The target is a YbhB/YbcL family Raf kinase inhibitor-like protein from *Galactobacillus timonensis*, and the binder is an antibody Fv. The site poses a mixed chemical problem. Acidic residues (E54, D69, D99, D105) invite positive charge, while W53, Y78, Y98 and F104 offer aromatic surface. Between them run loops rich in glycine and proline, where much of what a binder can reach is backbone. A good interface must satisfy all three.

Structures and binding changes alike were computed, and no measurement has confirmed them.

Target: MKITSDDLKNGVWDDSISHLTCGKNESPQLSIEPVNGAVSYAVYMLDPDGHDWEHWASIGSETEIVHGDNPGSYVGPYPPSGTHRYIIYVFALKKEIYDLPGSFDAPGNRIEEIRSALGPLTLDEGSLTGTFTRRKGVI

Starting antibody, heavy then light chain: VH: EVKLEESGGGLVQPGGSMKLSCVASGFTFRKYGMNWVRQSPEKGLEWVAEIRQRRRRNGTHYAESVKGRFTISRDDSKSSVYLQMNNLRPEDTGIYYCTRGTPLAMDYWGQGTLVTVSA VL: DIVLTQSPASLAVSLGQRATISCRASESLSTYYPIFLNWFQQKPGQPPKLLIYSVPRLASGVPARFSGSGSGTDFSLNIHPMEEDDIAMYFCQQRKNGIRTFGGGTKLEIK

Modelled complex:
């Protein structure tokens, strides 16, 4: 399935989604291509360059997610140095679930393990890759 | 405006049970985590428990001093969070605050409800 | 659990002067992940109010005379200029691995 974001321009995430002082820690806007038969969509943001850190994990039925719609389940990009990839993964699921795999705001969330855990319920999967760079003078 | 209103406090004997309630308004309750924090003159501010929004792995956390005795729960249809307290001890005496949580902070606090555990 | 040690326990500051409150953590809070060190104000008879979150970020509606700083194990809350409205208890608070702890508090008074 196709995933797009108004907060991603030329492969770079907007400052507003970052936890650094240049940003507002607001979850990105997403448009998700609807999947026939999907009851819910599990959304993750992972940093594979930061020990598979899970920055975002949520589930809902919406395919249009507004900017900042996930205040309780989101800690934005906070790379300690350099440029990191922050990858959105979306799983279209054939039923609703109550406990998403992974450990929020923690390392070690390998996408292969999340994919395997959701596999029995997954109708389709999509991803969207963006980068964010630690800049001088932001904390 | 965000409001959090606690209720259910009072006097209870050691070994007894009590259930606290907190009703929230002014925000989309299901999108936030909720906490209980207690305060006493002897121990100051002490975080007690967290419940994350629904569908989160390991959605509850407890301070070690209350594990096995206290249970946090929520009812999103009533915009409410609860704290079931069992086998109460004098050390559990204090003002219990309900707080709204994000991963960054406990950003809104209720006025608190007093729990007194005394013979 | 991470122990937060505040100093001083009590502080008296003249109106218009600078108040500085320290918070020291038993282990570093400056690691790979974000620093979750917060500051709260509690006026008599009121619940705590968030002032600073994930230092140095100022909470909504908090006057710019409040500022937070620090890294590693050493953090501070600065109030300048001191006003009568600032008479309160001040607490630092941290979050790591789902566990939250508070400092013991600092009582701030007018000199």
């Amino acid at each position: 399935m196709k995933i797009t974001s108004d907060d991603l321009k030329n492969g770079v995430w907007d400052d507003s989604i970052s936890h650094l002082t240049c940003g507002k820690n607001e979850s990105p806007q997403l448009s998700i291509e609807p999947v026939n038969g999907a009851v819910s969509y599990a959304v993750y943001m992972l940093d594979p360059d930061g020990h598979d850190w899970e920055h975002w994990a949520s589930i809902g039925s919406e395919t249009e997610i507004v900017h900042g719609d996930n205040p309780g389940s989101y800690v934005g990009p906070y790379p300690p140095s350099g440029t990191h990839r922050y990858i959105i993964y979306v799983f279209a699921l054939k039923k609703e679930i109550y406990d998403l795999p992974g450990s929020f705001d923690a390392p070690g969330n390998r996408i292969e393990e999340i994919r395997s855990a959701l596999g029995p319920l997954t109708l389709d999967e999509g991803s969207l890759t963006g980068t964010f760079t630690r800049r001088k003078g932001v904390i | 405006e965000v409001k959090l209103e606690e209720s259910g406090g009072g006097l209870v004997q050691p070994g007894g049970s009590m259930k606290l309630s907190c009703v929230a308004s002014g925000f989309t309750f299901r999108k936030y985590g909720m906490n209980w924090v207690r305060q006493s003159p002897e121990k100051g501010l002490e975080w007690v428990a967290e419940i994350r929004q629904r569908r989160r792995r390991n959605g509850t956390h407890y301070a070690e001093s209350v594990k096995g005795r206290f249970t946090i729960s929520r009812d999103d249809s009533k915009s409410s969070v609860y704290l079931q307290m069992n086998n109460l001890r004098p050390e559990d005496t204090g003002i219990y605050y309900c707080t709204r949580g994000t991963p960054l902070a406990m950003d809104y606090w209720g006025q608190g409800t007093l729990v007194t555990v005394s013979a | 659990d991470i122990v937060l040690t505040q100093s001083p326990a009590s502080l008296a500051v003249s109106l218009g002067q600078r108040a500085t409150i320290s918070c020291r953590a038993s282990e570093s809070l400056s690691t790979y992940y974000p620093i979750f060190l917060n500051w709260f104000q509690q006026k008599p008879g009121q619940p705590p109010k968030l002032l600073i979150y994930s230092v140095p970020r100022l909470a909504s509606g908090v006057p710019a005379r409040f500022s937070g700083s620090g890294s590693g194990t050493d953090f501070s809350l600065n109030i300048h200029p001191m006003e009568e409205d600032d008479i309160a208890m001040y607490f630092c608070q941290q979050r790591k691995n789902g566990i939250r702890t508070f400092g013991g508090g600092t009582k701030l008074e007018i000199k």

Residues are numbered sequentially along each chain. Each round tested a swap in the parent sequence, the best design so far; a swap predicted to improve binding was kept, and any other was dropped.

## Round 1: light S54N

Light S54, in CDR-L2, hydrogen-bonded to target H19. The swap to asparagine kept a polar side chain but made it larger.

The variant ranked far lower in predicted binding, so S54 stayed. N54 still hydrogen-bonded to H19 and also packed against it, but neighboring light P56 lost its contact with target T21. The extra bulk may have disturbed the loop's fit.

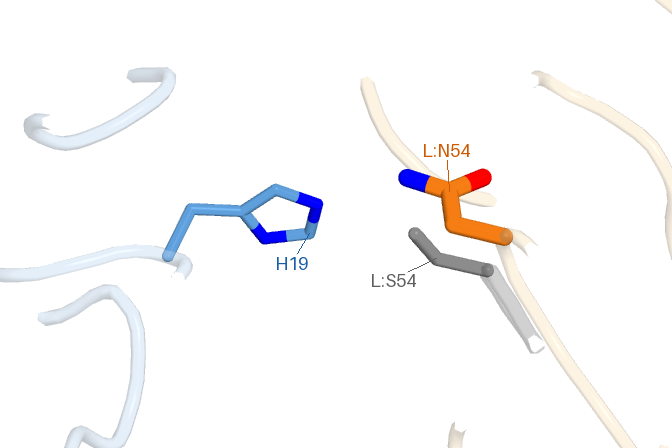
Light S54N beside target H19, with the old side chain in gray, the new one in orange and the target in blue. Each close-up shows one of several predicted models, with close polar atoms joined by dashes; the text counts only contacts that most of the models share.

## Round 2: heavy P103L

Heavy P103, in CDR-H3, packed against target G72, V75 and F104. Leucine is also nonpolar, but larger and more flexible.

The predicted effect was strongly negative, and P103 was retained. The model gave no reliable placement for L103, so its contacts cannot be read with confidence. Leucine's size and flexibility may suit this spot poorly.

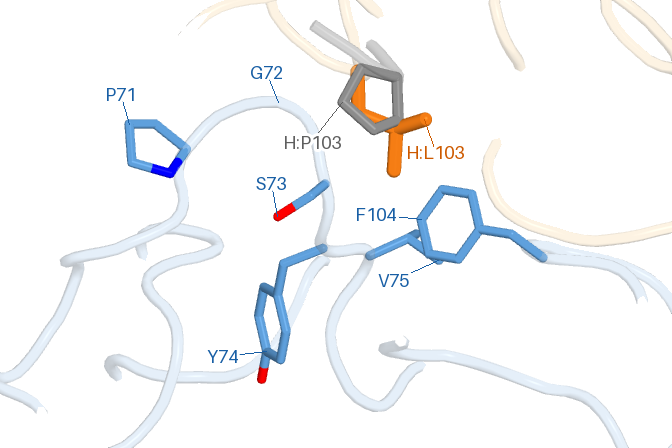
Heavy P103L near target P71, G72, S73, Y74, V75 and F104.

## Round 3: light Y32L

Light Y32, in CDR-L1, lay against target H51 and W53. Leucine removed both the aromatic ring and the hydroxyl.

The swap was predicted to be tolerated, with binding about the same, and the parent sequence did not change. L32 packed on target P80 instead, so one nonpolar contact may have made up for the others.

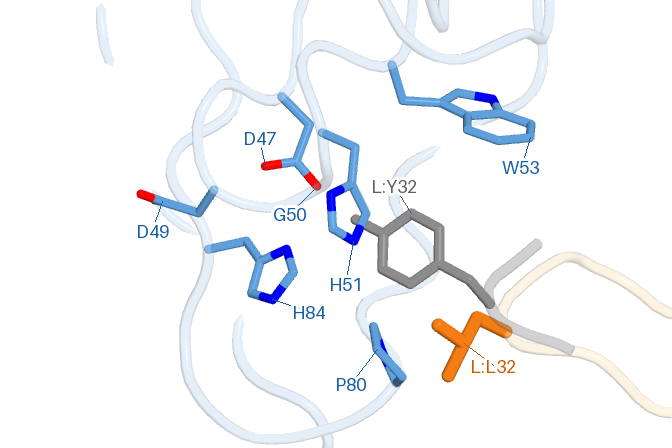
Light Y32L among target D47, D49, G50, H51, W53, P80 and H84.

## Round 4: heavy R56K

Heavy R56, in CDR-H2, used its side chain to hydrogen-bond to the backbone of target A57 and also packed on F104. Lysine preserved the positive charge.

Predicted binding was essentially unchanged, and the arginine stayed. K56 kept the hydrogen bond to A57 but lost the F104 contact, while heavy K31 gained a hydrogen bond to the backbone of D69. The shared charge and the retained bond plausibly explain the tolerance.

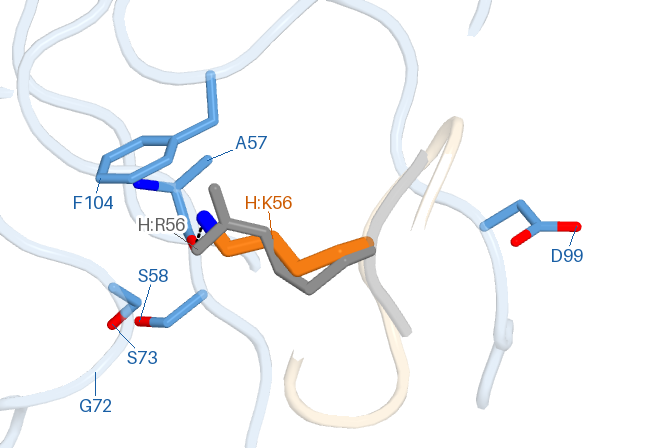
Heavy R56K near target A57, S58, G72, S73, D99 and F104.

## Round 5: heavy R55K

Heavy R55, also in CDR-H2, packed on target I59, E96, I97 and Y98. It formed a salt bridge with E96, a side-chain hydrogen bond to the backbone of I97 and a backbone-to-backbone hydrogen bond with Y98. Lysine again conserved charge.

This swap, too, ranked level with the parent sequence and was not adopted. K55 held the E96 salt bridge and packed on I59, E96 and Y98, but both hydrogen bonds were gone. Light R57 gained a contact with T21. Keeping the charge may have offset the losses.

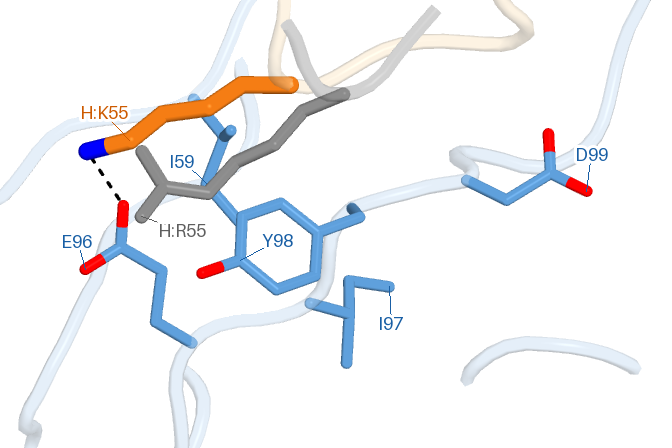
Heavy R55K near target I59, E96, I97, Y98 and D99.

## Round 6: heavy N58D

Heavy N58, in CDR-H2, had no steady contact with the target. Aspartate is similar in size but carries a negative charge.

The variant was predicted to bind better, and D58 entered the parent sequence. Its own contacts were slight, no more than a light touch on target S103 and F104. Elsewhere, heavy K31 gained a side-chain hydrogen bond to the backbone of D69. These changes do not fully explain the gain.

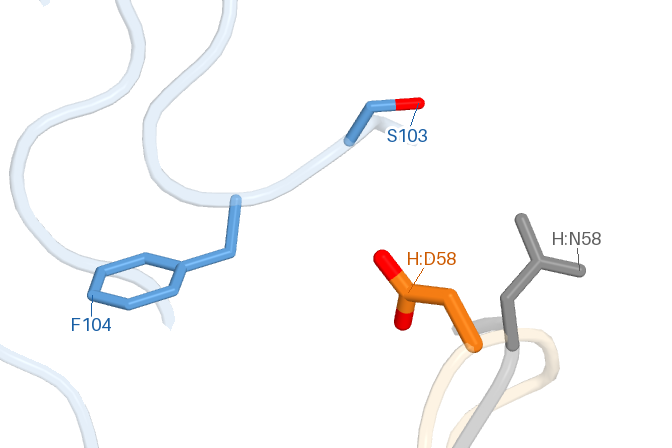
Heavy N58D near target S103 and F104.

## Round 7: light R95S

Light R95, in CDR-L3, formed a salt bridge with target D105. Serine is short and uncharged.

The modelled interaction grew weaker, and R95 was kept. S95 made no steady contact, and heavy R55 lost its packing on Y98. The likely cause is the loss of positive charge opposite an acidic residue.

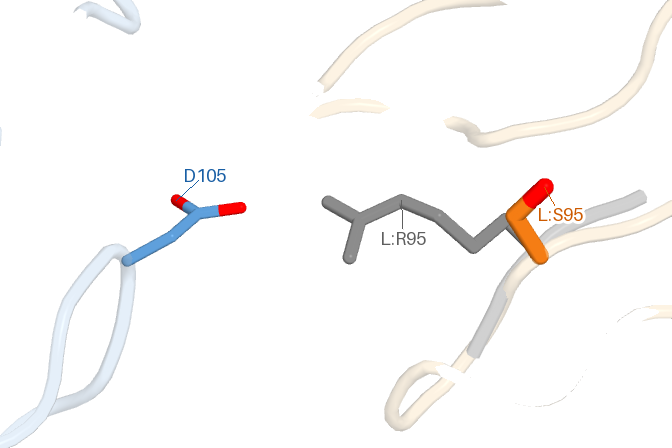
Light R95S facing target D105.

## Round 8: heavy P103N

This round returned to heavy P103 and its packing on G72, V75 and F104, now replacing it with a polar side chain.

Asparagine was predicted to be severely damaging, so proline remained. N103 gained hydrogen bonds to N25 and to the backbone of Y74, and packed on Y74 and F104, but contact with G72 and V75 was lost. New hydrogen bonds evidently did not compensate in the prediction; proline's compact, rigid, nonpolar shape may be what this pocket favors.

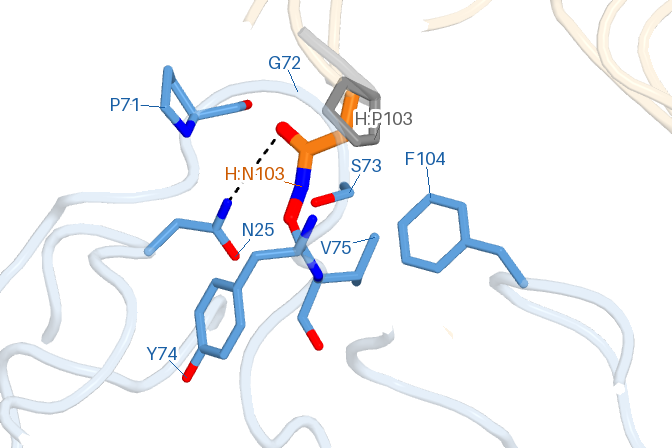
Heavy P103N near target N25, P71, G72, S73, Y74, V75 and F104.

## Round 9: light P34V

Light P34, in CDR-L1, packed on target H19 and Y78. Valine is nonpolar too, but lacks proline's ring.

It ranked far lower, and P34 stayed. V34 touched only Y78, and the whole binder shifted. Heavy R57 reached L100, and light Y32 reached G50 and H84, but heavy K31 lost its hydrogen bond to the D69 backbone, heavy R56 its salt bridge with E54, and heavy L104 its contact with N25. Losing the rigid proline may have let the loop move.

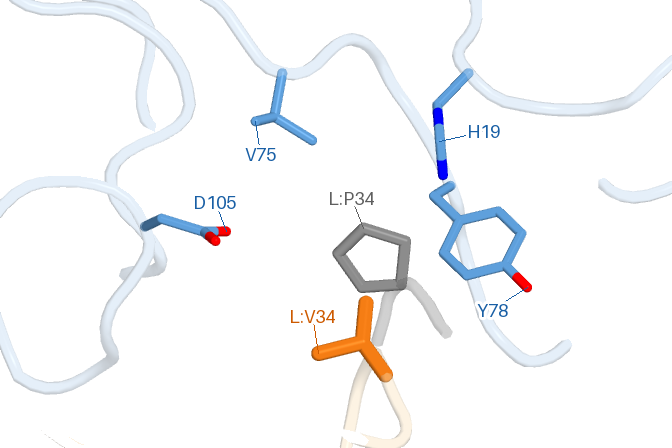
Light P34V near target H19, V75, Y78 and D105.

## Round 10: heavy R55G

In the current parent sequence, heavy R55 only packed on target Y98. Glycine removed the side chain altogether.

The predicted effect was positive, and G55 joined D58 in the parent sequence. The backbone of G55 hydrogen-bonded to the backbone of L100. Heavy Q53 and R57 gained hydrogen bonds to the backbones of S73 and D99, and light Y32 packed on G50. With no side chain in the way, the loop may have settled closer to the target.

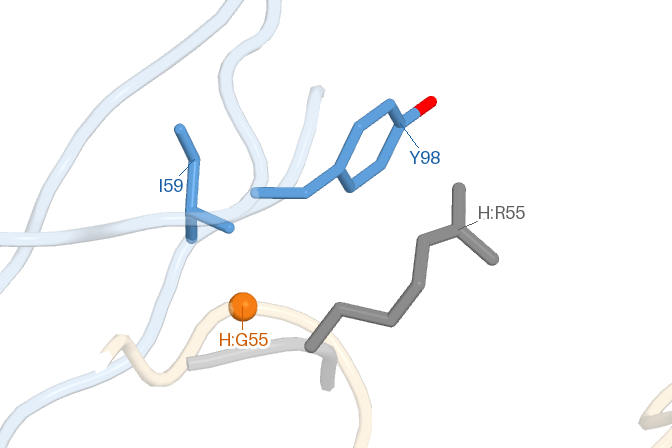
Heavy R55G near target I59 and Y98.

## Round 11: light P34I

Light P34 still packed on H19 and Y78. Isoleucine offered a larger nonpolar side chain than valine.

It was predicted to bind worse, and proline was retained. I34 kept both contacts, yet others disappeared: heavy R56 to the backbone of G102, light Y32 to G50, and light S54 to H19. As with valine, the missing rigidity of proline is a plausible reason.

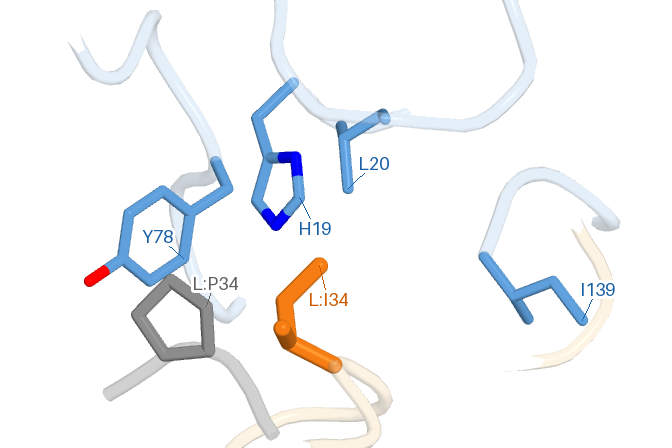
Light P34I near target H19, L20, Y78 and I139.

## Round 12: heavy A105N

Heavy A105, in CDR-H3, had no steady target contact. Asparagine was larger and polar.

Predicted binding barely moved, and the alanine stayed. N105 made no steady contact either, which fits the neutral result, although light R57 lost a hydrogen bond to the backbone of I139.

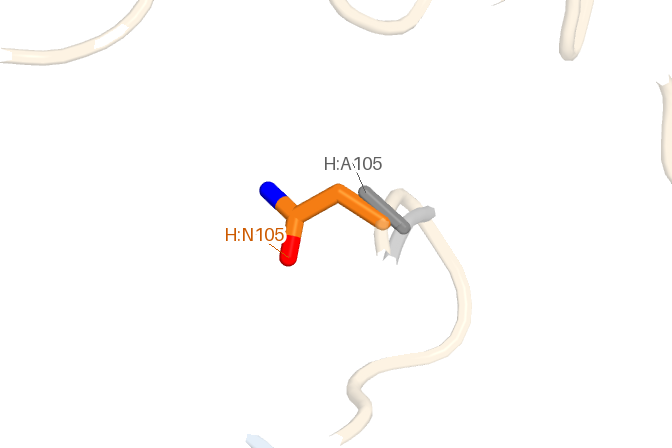
Heavy A105N, with no target residue close enough to be drawn.

## Round 13: heavy K31I

Heavy K31, in CDR-H1, formed a salt bridge with target D69, hydrogen-bonded to its backbone, and packed on D69 and P71. Its own backbone also bonded to that of G72. Isoleucine removed the charge.

The swap was predicted to be highly damaging, and K31 remained. I31 kept the P71 packing and the backbone bond to G72, but every listed contact with D69 vanished. Heavy Q53 also lost its bond to the S73 backbone, while heavy R56 packed on A57. Loss of the charge pairing is the likeliest reason.

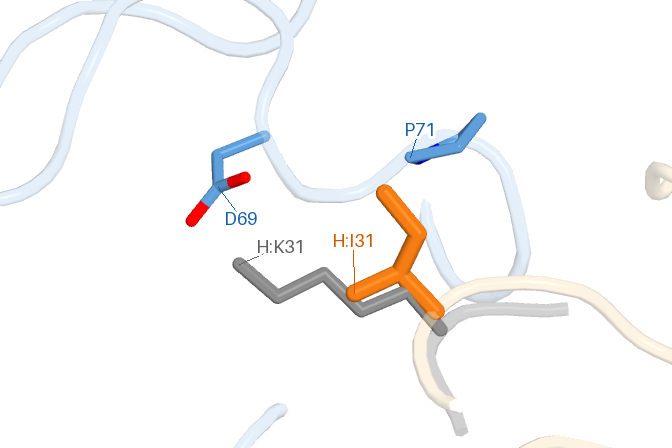
Heavy K31I near target D69 and P71.

## Round 14: light S30N

Light S30, in CDR-L1, made no steady contact with the target. Asparagine was a modest polar enlargement.

The swap ranked about equal and was not carried forward. N30 also found no steady partner, consistent with a position that contributes little directly.

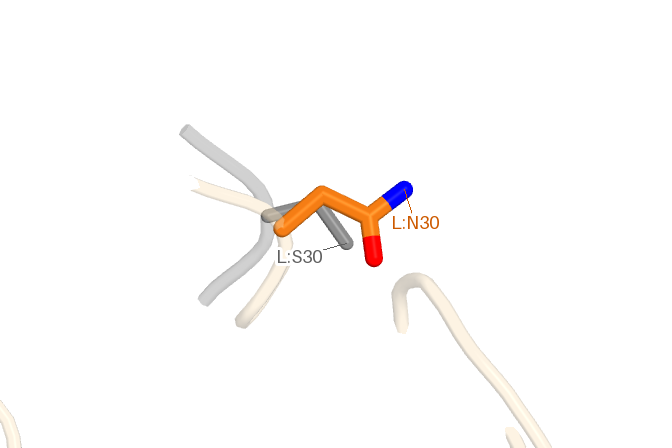
Light S30N, with no target residue close enough to be drawn.

## Round 15: light R95K

Light R95 again paired with target D105. Unlike serine, lysine kept the positive charge.

It was predicted to be tolerated, without a gain, so arginine stayed. K95 showed no steady contact, yet its charge may still have helped from a distance.

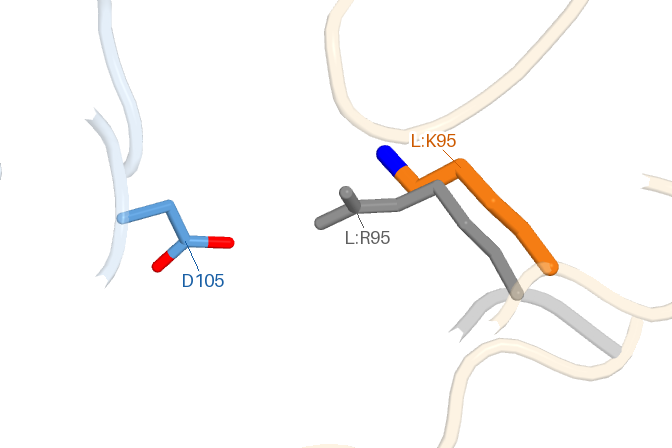
Light R95K facing target D105.

## Round 16: heavy T102E

Heavy T102, in CDR-H3, packed on target P71. Glutamate was longer and negatively charged.

The variant ranked lower in predicted binding, and T102 was kept. E102 only grazed P71 and G72, and heavy Q53 lost its packing on S73. Two gains, heavy R57 to L100 between backbones and heavy D58 to the backbone of F104, did not rescue it. A charged group may simply suit the nonpolar proline poorly.

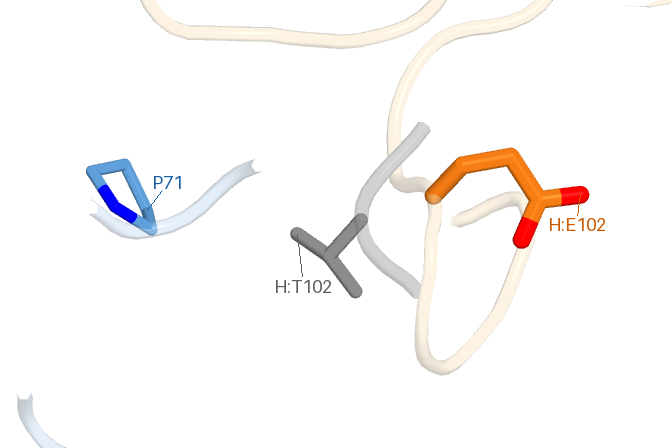
Heavy T102E near target P71.

## Round 17: heavy R57F

Heavy R57, in CDR-H2, hydrogen-bonded through its side chain to the backbone of target D99 and packed on D99 and P101. Phenylalanine exchanged charge for an aromatic ring.

The modelled interaction weakened, and R57 stayed. F57 made only slight contact with Y98 and D99, and heavy Q53 lost its bond to the S73 backbone. Phenylalanine's side chain can neither hydrogen-bond nor pair with an acid, which probably cost more than its ring returned.

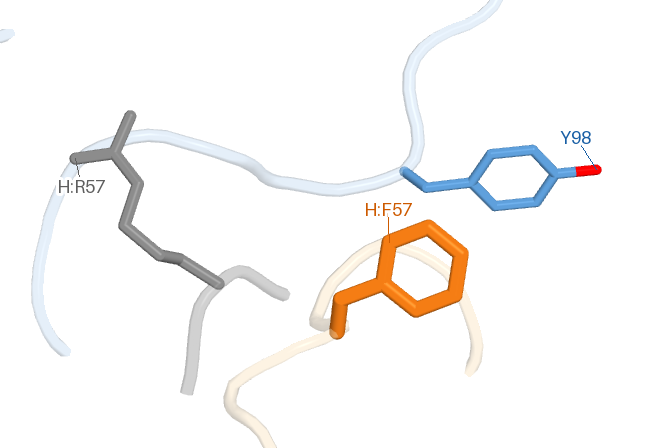
Heavy R57F near target Y98, with the old binder laid onto the new pose.

## The final design

The best design carried two swaps, heavy N58D and heavy R55G, and was predicted to bind far better than the starting antibody.

Final antibody, heavy then light chain: VH: EVKLEESGGGLVQPGGSMKLSCVASGFTFRKYGMNWVRQSPEKGLEWVAEIRQRGRRDGTHYAESVKGRFTISRDDSKSSVYLQMNNLRPEDTGIYYCTRGTPLAMDYWGQGTLVTVSA VL: DIVLTQSPASLAVSLGQRATISCRASESLSTYYPIFLNWFQQKPGQPPKLLIYSVPRLASGVPARFSGSGSGTDFSLNIHPMEEDDIAMYFCQQRKNGIRTFGGGTKLEIK

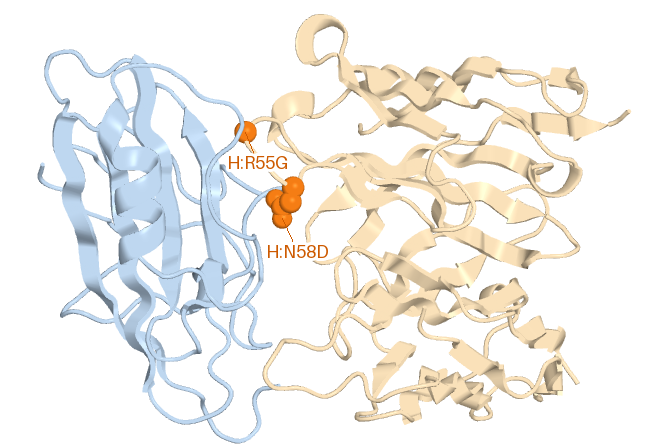
The whole final complex, with the target in pale blue, the binder in pale orange and the changed side chains as orange spheres.

## What this target wants from a binder

The predictions favor positive charge opposite the target's acids. Heavy K31 should stay charged to meet D69, and light position 95 should be arginine or lysine near D105. Heavy R57 is better left as arginine than made aromatic.

They also favor proline at heavy 103 and light 34. Neither other nonpolar residues nor, at heavy 103, a polar one replaced it well. Light S54 is best kept small, and heavy T102 should not become acidic.

In CDR-H2, glycine at heavy 55 and aspartate at heavy 58 were each favored, though the reason for the aspartate remains unclear. Light Y32 and heavy R56 tolerated the single swaps tried in the starting design, and heavy A105 and light S30 seem to matter little. The general caution is that a new contact does not guarantee better predicted binding if it disturbs the contacts around it.